Target, a phage protein: MSKRTDNFIYFCKYYFSDYLPSLGIEVLNHNETSHGTMEGVKTYYIANILYEGQELTITIDLEEFNNATSMHNMLEIVNKHTYNCMFMYDMDTHSTKDIDDFFKLMYF

Starting antibody Fv: VH: QVQLQQPGAEVVKPGASVRLSCKASGYTFRFYPMNWVKQRPGQGLEWIGNIVPGNGHTNHNEKFKSKATLTADTSSSTAYMQLSSLTSDDSAVYYCARPYNLSHVMAYWGQGTTLTVSS VL: DVQMTQSPASLSVSVGETVTITCRASENIFEMLAWYQQKQGKSPQLLVYAADELAAGVPSRFSGSGSGTQYSLKINSLQSEDFGSYYCQHDFKIPLTFGSGTKLEIK

Here is the predicted structure of the unmutated complex.
């Protein structure tokens, strides 16, 4: 509903504006976007971060928050997206030496 | 096994500087923020700041911004905090701590260094 | 800056009793709150994160709750090893701040 959509947008703004930069991950830009489908409006949040000199794009679907009941749940969901993007970049371009510990960043 | 190793004690004179160390082992040092926390005798906990060793990013409590300088040496897996212009108010136990994951919750703690500023 | 107001400052109780410690944040911290236990002469240890998630190895007699600006730590059936100091801390935004602490003494 519109309140759930507002909470999603608020959380994503907080995450990319405050939370992620406080961990030393530079966020270049971020915004919500929406488009129509046969089943209604789909809302996404898109962010571009700078990781090891490379711009990576993170896209988060409002529907992944359907069962989120707290800010912590939202944080877990979005952290998985962020670190999965970083992990895939590391696998494609650098070393796999820290891969197991990198995976631990995505899970509690 | 995650371990954070700190010297037990340091004794220094007023007006001097000291560099406290926190040697990490059992994990990939560059991935996790390292926090520093002050506790004066019989007092509560104060967050000083943290550093992300992989990129050198720091955050400070404004109260400590001119007092504490945070650095990290990834080759030795050691975080450092330099305290300058020491006074008796700086006498305290100083802890380093890191989170479970990339966050600001402090899950693993060092044993603390007792700093005594004494003439 | 988020200010954490913790109460009570001290509490004297008997083994087997139930205790509740509270923290109030000066603004909504969205359940981004941790609780630490510090036994005398030791480092703090994480008990609870995300307001209500127990850290690994923490006994189930500990529980956290709360939302918005009001949070609590509850210890059911207090054990002799539970005495010491307890601190709340928010991890919502920089700077991180702790509550002033609660000293739990065995009567």
């Amino acid at each position: 509903m519109s309140k759930r959509t507002d909470n999603f947008i608020y959380f994503c703004k907080y995450y990319f504006s405050d939370y992620l930069p406080s961990l030393g991950i530079e966020v270049l830009n971020h915004n919500e976007t929406s488009h129509g489908t046969m089943e209604g409006v789909k809302t996404y949040y898109i962010a571009n971060i700078l990781y090891e000199g490379q711009e990576l794009t993170i896209t988060i679907d409002l529907e992944e928050f359907n069962n989120a009941t707290s800010m912590h749940n939202m944080l877990e969901i979005v952290n998985k997206h962020t670190y999965n993007c970083m992990f895939m970049y590391d696998m494609d371009t650098h070393s796999t030496k820290d891969i197991d510990d990198f995976f631990k960043l995505m899970y509690f | 096994q995650v371990q954070l190793q700190q010297p037990g004690a340091e004794v220094v004179k007023p007006g001097a500087s000291v560099r406290l160390s926190c040697k990490a082992s059992g994990y990939t040092f560059r991935f996790y923020p390292m926090n520093w926390v002050k506790q004066r005798p019989g007092q509560g906990l104060e967050w000083i700041g943290n550093i992300v060793p992989g990129n050198g990013h720091t955050n400070h409590n404004e109260k400590f911004k001119s007092k504490a300088t945070l650095t990290a040496d990834t080759s030795s897996s050691t975080a450092y905090m330099q305290l300058s212009s020491l006074t008796s108010d700086d006498s305290a136990v100083y802890y380093c701590a890191r989170p479970y994951n990339l966050s600001h919750v402090m899950a693993y703690w060092g044993q603390g260094t007792t700093l005594t500023v004494s003439s | 800056d988020v200010q954490m107001t913790q109460s009570p400052a001290s509490l004297s109780v008997s083994v087997g009793e139930t205790v509740t410690i509270t923290c109030r944040a000066s603004e909504n911290i969205f359940e981004m709150l941790a609780w630490y236990q510090q036994k005398q002469g030791k480092s703090p240890q994480l008990l609870v994160y995300a307001a209500d998630e127990l850290a690994a190895g923490v006994p189930s007699r500990f529980s956290g709750s709360g939302s918005g600006t009001q949070y609590s730590l509850k210890i059911n059936s207090l054990q002799s090893e539970d005495f010491g100091s307890y601190y709340c801390q928010h991890d919502f935004k920089i700077p991180l701040t702790f509550g002033s602490g609660t000293k739990l003494e065995i009567k």

The site was largely helical. Light-chain residues lay against target Tyr10, Tyr14, Tyr19, Met71 and His72, while the heavy-chain loops reached target Pro21 to Gly24, Tyr83 and the stretch from Asp98 to Phe108. Numbering is sequential along each chain rather than by an antibody scheme. All structures and binding effects were computed and would need experimental confirmation.

## Design 1

Heavy-chain N59G (CDR-H2) and L102M (CDR-H3) seemed inconsequential for predicted binding. Gly59 gave up a hydrogen bond to the target Ser22 backbone, while Met102 kept leucine's contacts and added target Leu105. Loss and gain may have cancelled, and the starting antibody remained the parent sequence.

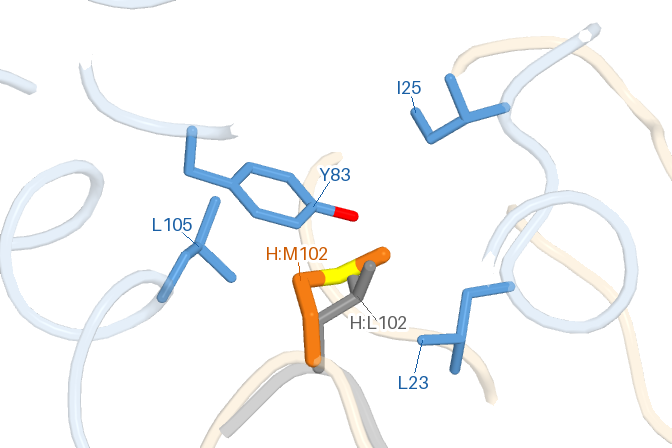
Heavy-chain L102M near target Leu23, Tyr83 and Leu105, with the old side chain gray, the new orange and target residues blue. Only one of the repeated predictions is pictured each time, with dashes for its possible hydrogen bonds; a bond that most other predictions lack is treated as absent in the text.

## Design 2

With light-chain F92W (CDR-L3), the modelled complex seemed just as tightly bound. Tryptophan kept the packing and backbone hydrogen bond with target Tyr14 and reached Tyr10, but light-chain Met32 lost its hold on target Tyr14. The larger ring apparently just redistributed contact and was not kept.

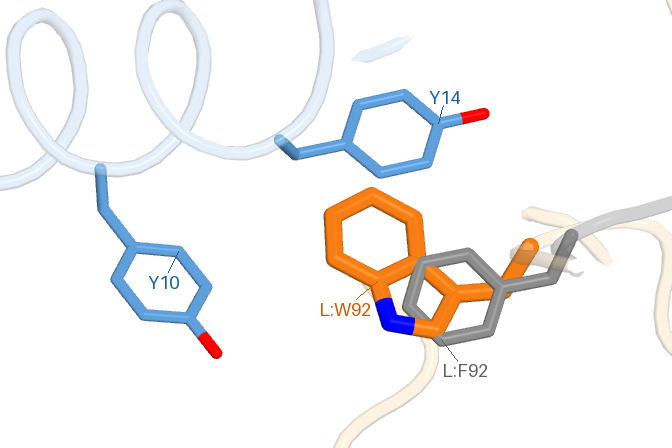
Light-chain F92W beside target Tyr10 and Tyr14.

## Design 3

For heavy-chain Y32I (CDR-H1) and S103D (CDR-H3) with light-chain F92T, predicted binding strength fell below that of the parent sequence. Ile32 still touched target Leu105, and Asp103 gained a backbone hydrogen bond to target Tyr19. However, Thr92 was probably too small to pack against target Tyr14, and CDR-H1 lost contacts with target Asp101.

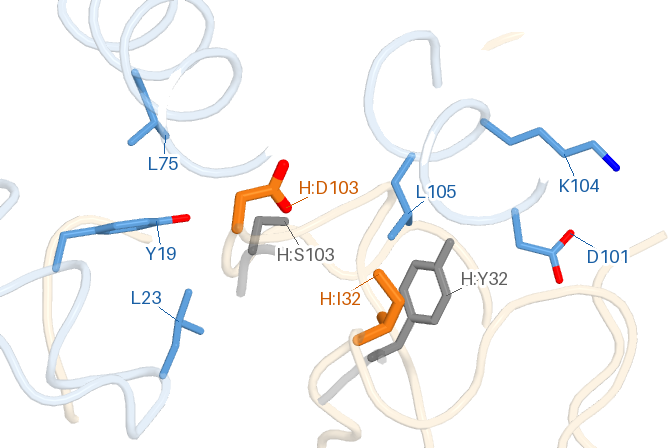
Heavy-chain Y32I and S103D near target Tyr19, Asp101 and Leu105.

## Design 4

Consider light-chain F30M (CDR-L1) and I94Y (CDR-L3). Predicted affinity was lowered. Met30 still met target Tyr10 and Met71, though a flexible chain may fit there less well than a ring. Tyr94 settled against target Ser22, which lost its hydrogen bond to heavy-chain His104, perhaps through crowding.

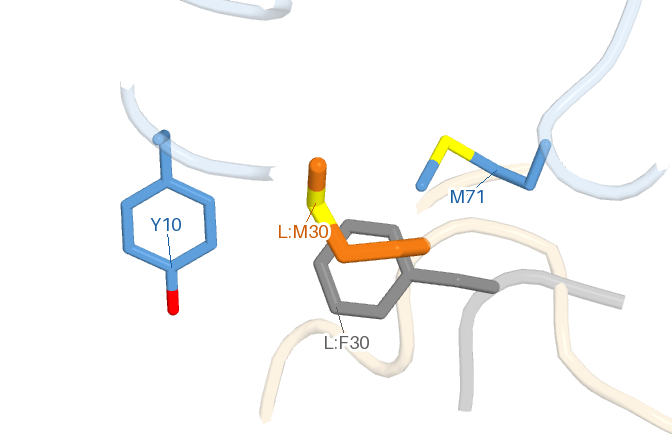
Light-chain F30M beside target Tyr10 and Met71.

## Design 5

Heavy-chain H104W (CDR-H3) with light-chain M32W (CDR-L1) seemed to hurt predicted binding badly. His104 had hydrogen-bonded to target Ser22 and touched Leu23, while Met32 had rested on target Tyr14 and Tyr19. The variant could not be placed reliably, so overcrowding by the tryptophans remained a guess.

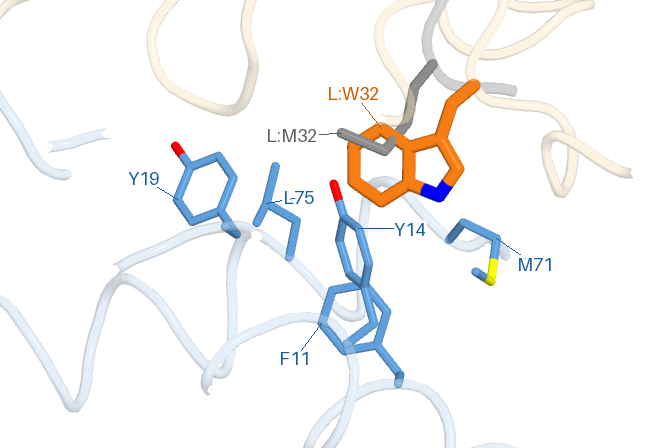
Light-chain M32W near target Tyr14, Tyr19 and Met71.

## Design 6

After heavy-chain H57W (CDR-H2) and H104S, predicted binding deteriorated sharply. The histidines had hydrogen-bonded to the target Pro21 backbone and to Ser22, respectively. Again no dependable structure emerged. Both designs lacking His104 suggested that it mattered, although neither replaced it alone.

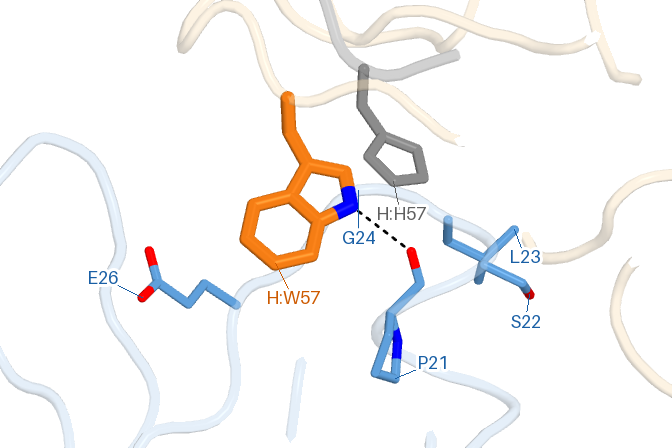
Heavy-chain H57W near target Pro21, Ser22 and Gly24.

## Design 7

Heavy-chain G54R (CDR-H2), placed in the parent sequence, appeared favorable to predicted binding. Glycine had made no lasting contact, whereas arginine lay against target Tyr51 and formed a salt bridge with Glu52. Its length and positive charge likely suited this acidic spot, and the design became the parent sequence.

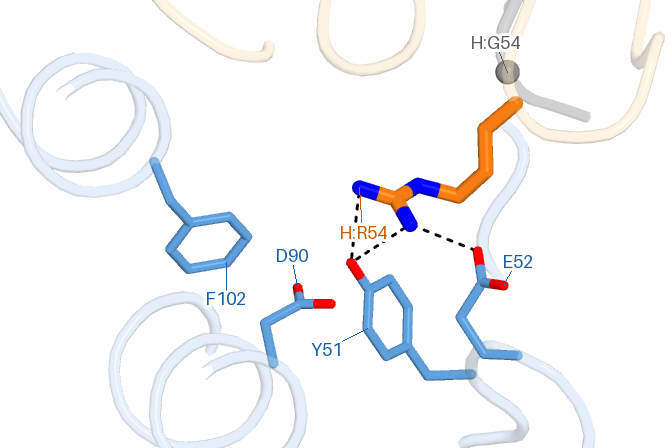
Heavy-chain G54R beside target Tyr51 and Glu52.

## Design 8

With heavy-chain S103T and light-chain D91N (CDR-L3), the modelled complex seemed more tightly bound. Both original residues had only grazed the target. Thr103, with its extra methyl group, met target Phe108, while Asn91 removed a charge and made no persistent contact. Heavy-chain Arg54 and His104 lost some packing, so contacts explained the gain poorly. Both replacements were carried forward.

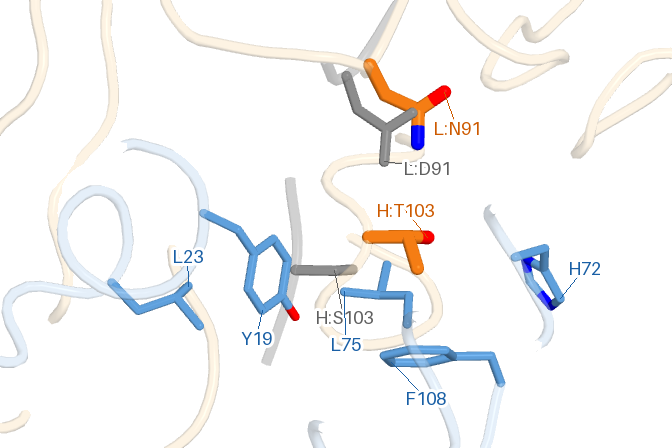
Heavy-chain S103T and light-chain D91N near target Tyr19, Leu23 and Phe108.

## Design 9

For heavy-chain N101V and L102S (CDR-H3) with light-chain F30L, predicted binding was weaker than for the parent sequence. Val101 still touched target Phe108, and Leu30 exchanged target Met71 for Phe11 and Tyr14. Ser102 gained a hydrogen bond to the target Leu105 backbone but lost leucine's packing against target Leu23, Tyr83 and Leu105. Vacating that hydrophobic patch was a plausible cost.

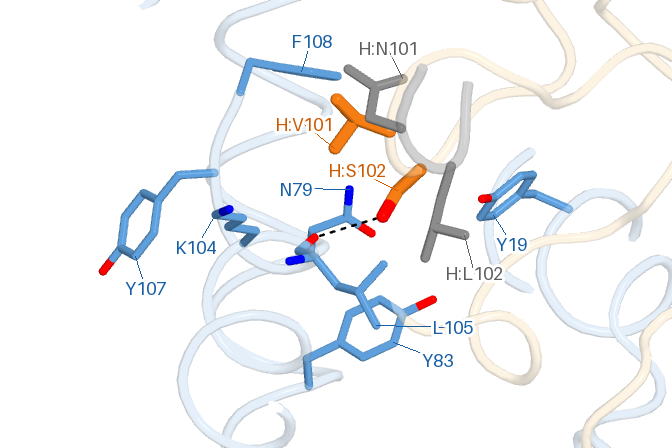
Heavy-chain L102S and N101V near target Tyr83, Leu105 and Phe108.

## Design 10

Consider heavy-chain P33L (CDR-H1) with P99V and N101F (CDR-H3). Predicted affinity was raised. Leu33 pressed against target Leu23, which proline had hardly reached, and position 99 stayed out of contact. Phe101 left target Phe108 for Tyr83, Met86 and Met106, nonpolar surroundings suited to a ring, and formed a backbone-to-backbone hydrogen bond with Met106. The antibody shifted, bringing heavy-chain Phe31 onto target Met86 and breaking the bridge from heavy-chain Arg30 to target Asp98. All three replacements entered the parent sequence.

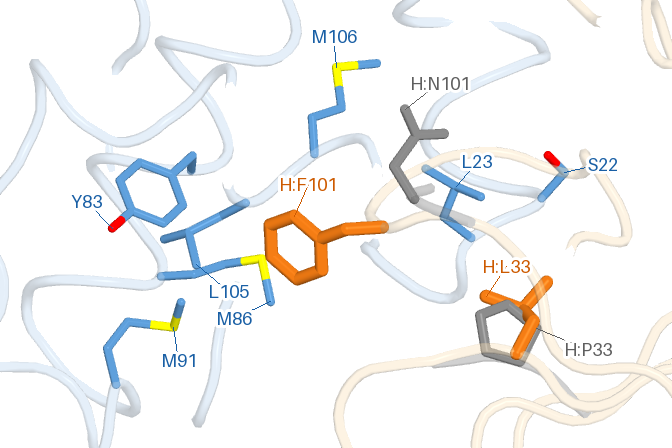
Heavy-chain N101F and P33L near target Leu23, Tyr83, Met86 and Met106, with the old binder laid onto the new pose.

## Design 11

Heavy-chain F101W with light-chain E31W (CDR-L1) and F92I seemed to hurt predicted binding. Trp31 gained target Met71, His72 and Met74, and Ile92 kept its contacts with target Tyr14. Trp101 retained target Tyr83 and Met86 but traded Met106, hydrogen bond included, for Phe102 and Leu105. The added bulk may have caused the accompanying shift in pose.

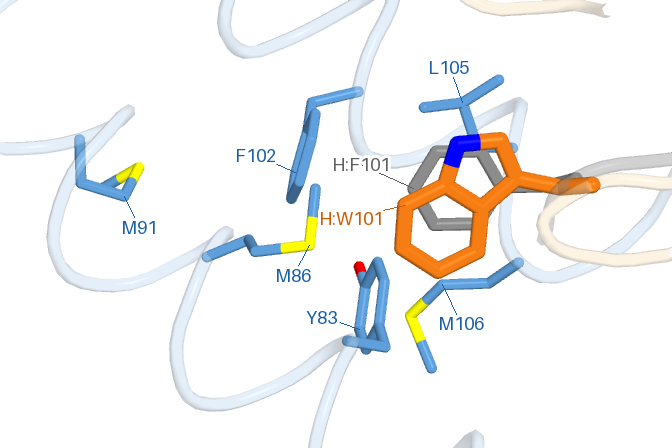
Heavy-chain F101W among target Tyr83, Met86, Phe102 and Met106.

## Design 12

After heavy-chain F101T and Y108K (CDR-H3) with light-chain E31R, predicted binding deteriorated greatly. Thr101 lost all the contacts of phenylalanine, Lys108 gave up tyrosine's packing against target Phe108, and Arg31 found no partner. The antibody moved and the heavy-chain Arg54 salt bridge broke. Removing two aromatic contacts was the likeliest cause.

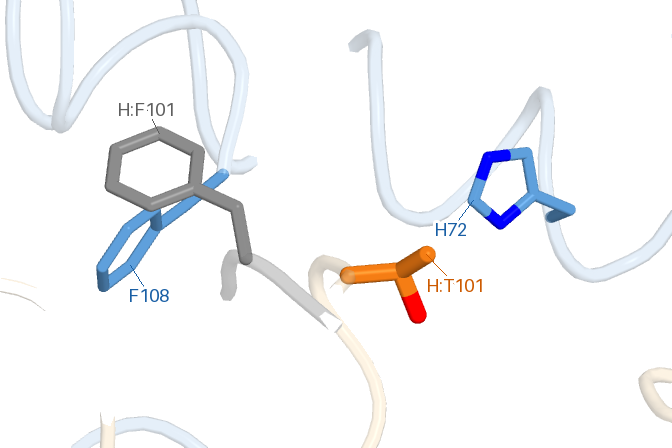
Heavy-chain F101T near target His72 and Phe108, with the old binder laid onto the new pose.

## Design 13

Heavy-chain V99K with light-chain E53P (CDR-L2) appeared strongly unfavorable to predicted binding. Neither position made much contact before or after, yet the pose changed and heavy-chain Phe31 and Arg54 lost contacts. A charge near target Leu23 or a proline-constrained backbone might have disturbed the loops.

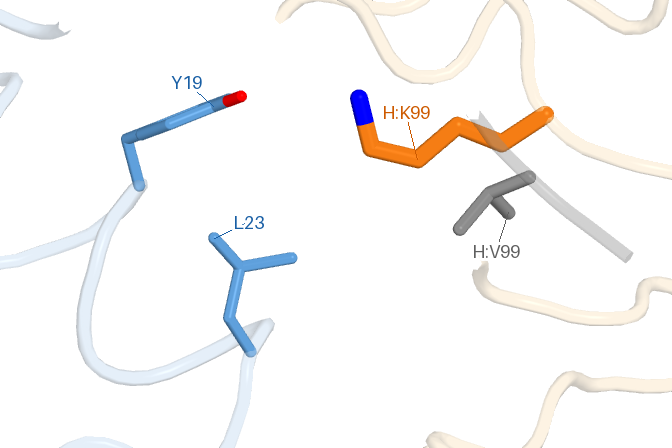
Heavy-chain V99K near target Tyr19 and Leu23.

## Design 14

With heavy-chain L33P, R54V and H57R, the modelled complex seemed more loosely bound. Pro33 still touched target Leu23. Val54 brushed target Glu52 but lost the salt bridge, the Tyr51 packing and a hydrogen bond to the Gly24 backbone. Arg57 traded its bond to target Pro21 for a salt bridge with Glu26. Neither this nor a new bridge from heavy-chain Arg30 to target Glu52 appeared to compensate.

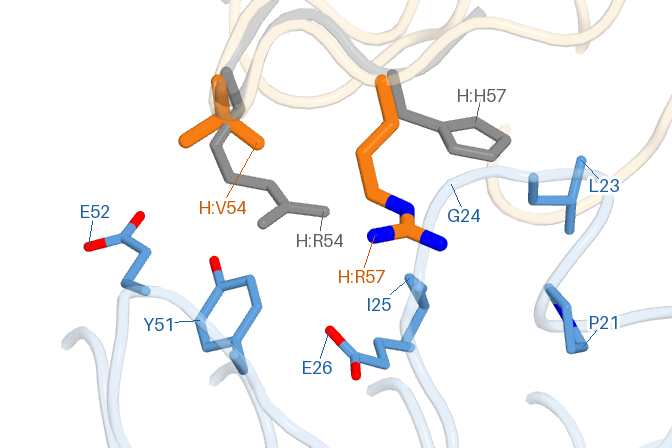
Heavy-chain R54V and H57R near target Pro21, Glu26, Tyr51 and Glu52.

## Design 15

For heavy-chain Y100L and L102F (CDR-H3), predicted binding strength was lower than for the parent sequence. Leu100 lost tyrosine's contact with target Tyr107. Phe102 reached target Leu20, Ile25 and Met86 but lost Tyr83 and a backbone hydrogen bond to Asn79. Heavy-chain Phe31 and Phe101 both left target Met86, suggesting that the new ring displaced its neighbours.

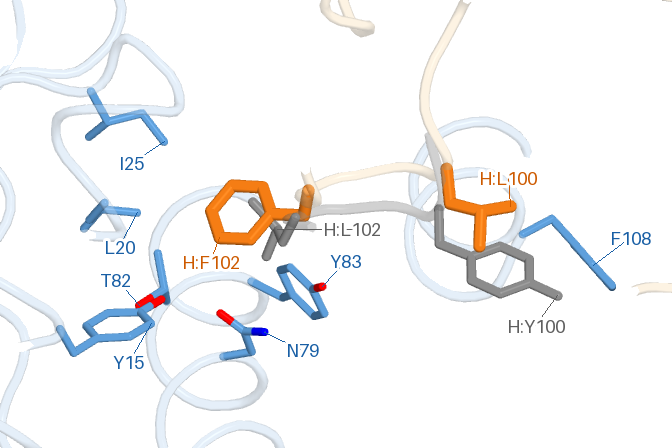
Heavy-chain L102F and Y100L near target Leu20, Ile25, Asn79 and Phe108.

## Design 16

Consider heavy-chain F101N, a return to the starting residue. Predicted affinity was greatly lowered. Asparagine abandoned target Tyr83, Met86 and Met106 for Phe108, and heavy-chain Arg54 and His57 lost polar contacts. This lone replacement isolated the value of heavy-chain Phe101 in the parent sequence, where its ring probably anchored the whole pose.

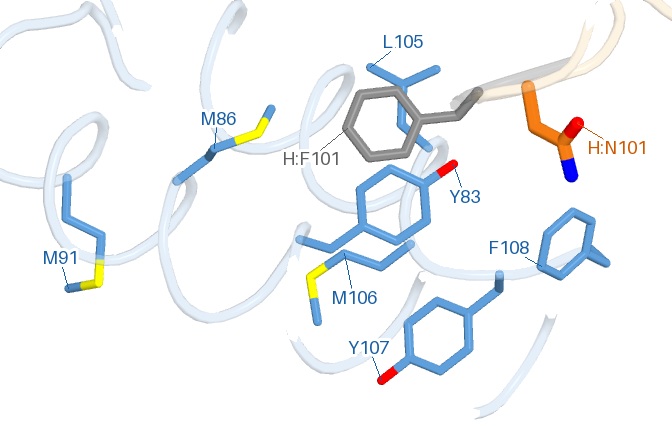
Heavy-chain F101N near target Tyr83, Met86, Met106 and Phe108.

## Design 17

Heavy-chain R30N and Y32R (CDR-H1) with light-chain F92Y seemed to hurt predicted binding severely. Asn30 lost arginine's salt bridge with target Asp92. Arg32 gained hydrogen bonds to the backbone of target Lys104, Leu105 and Phe108, and Tyr92 gained one to target Tyr10. But the antibody shifted, and heavy-chain Phe31 and Arg54 lost contacts, which may have outweighed the new bonds.

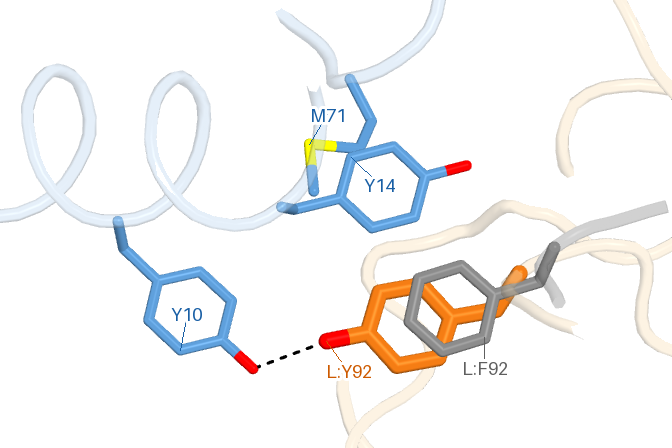
Light-chain F92Y beside target Tyr10, Tyr14 and Met71.

## What the predictions favored

Design 10 was the best overall, predicted to bind far better than the start and with a confidently modelled interface. It carried heavy-chain P33L, G54R, P99V, N101F and S103T, and light-chain D91N.

Final sequence: VH: QVQLQQPGAEVVKPGASVRLSCKASGYTFRFYLMNWVKQRPGQGLEWIGNIVPRNGHTNHNEKFKSKATLTADTSSSTAYMQLSSLTSDDSAVYYCARVYFLTHVMAYWGQGTTLTVSS VL: DVQMTQSPASLSVSVGETVTITCRASENIFEMLAWYQQKQGKSPQLLVYAADELAAGVPSRFSGSGSGTQYSLKINSLQSEDFGSYYCQHNFKIPLTFGSGTKLEIK

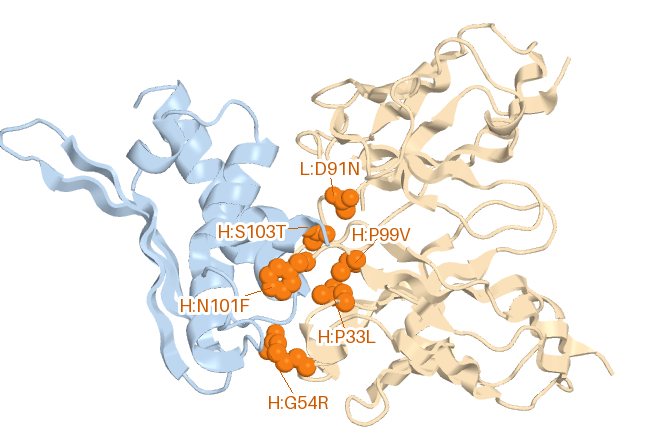
The final complex, with the target pale blue, the binder pale orange and side chains differing from the start as orange spheres.

Single replacements gave the clearest evidence. The predictions favored phenylalanine at heavy-chain 101, against target Tyr83, Met86 and Met106, and arginine at heavy-chain 54, reaching target Tyr51 and Glu52.

Less directly, they favored leucine or methionine at heavy-chain 102 against target Leu23 and Tyr83, and heavy-chain His57 and His104 for hydrogen bonds to target Pro21 and Ser22. Aromatic residues appeared to suit heavy-chain 100 and 108, facing target Tyr107 and Phe108, and light-chain 30 and 92, facing target Tyr10 and Tyr14. A positive charge at heavy-chain 30 paired with target Asp92.

The main thing to avoid was a small polar residue at heavy-chain 101. Combined replacements also argued against serine or phenylalanine at heavy-chain 102, lysine at heavy-chain 99, and extra bulk or hydrogen bonds that came at the cost of established contacts.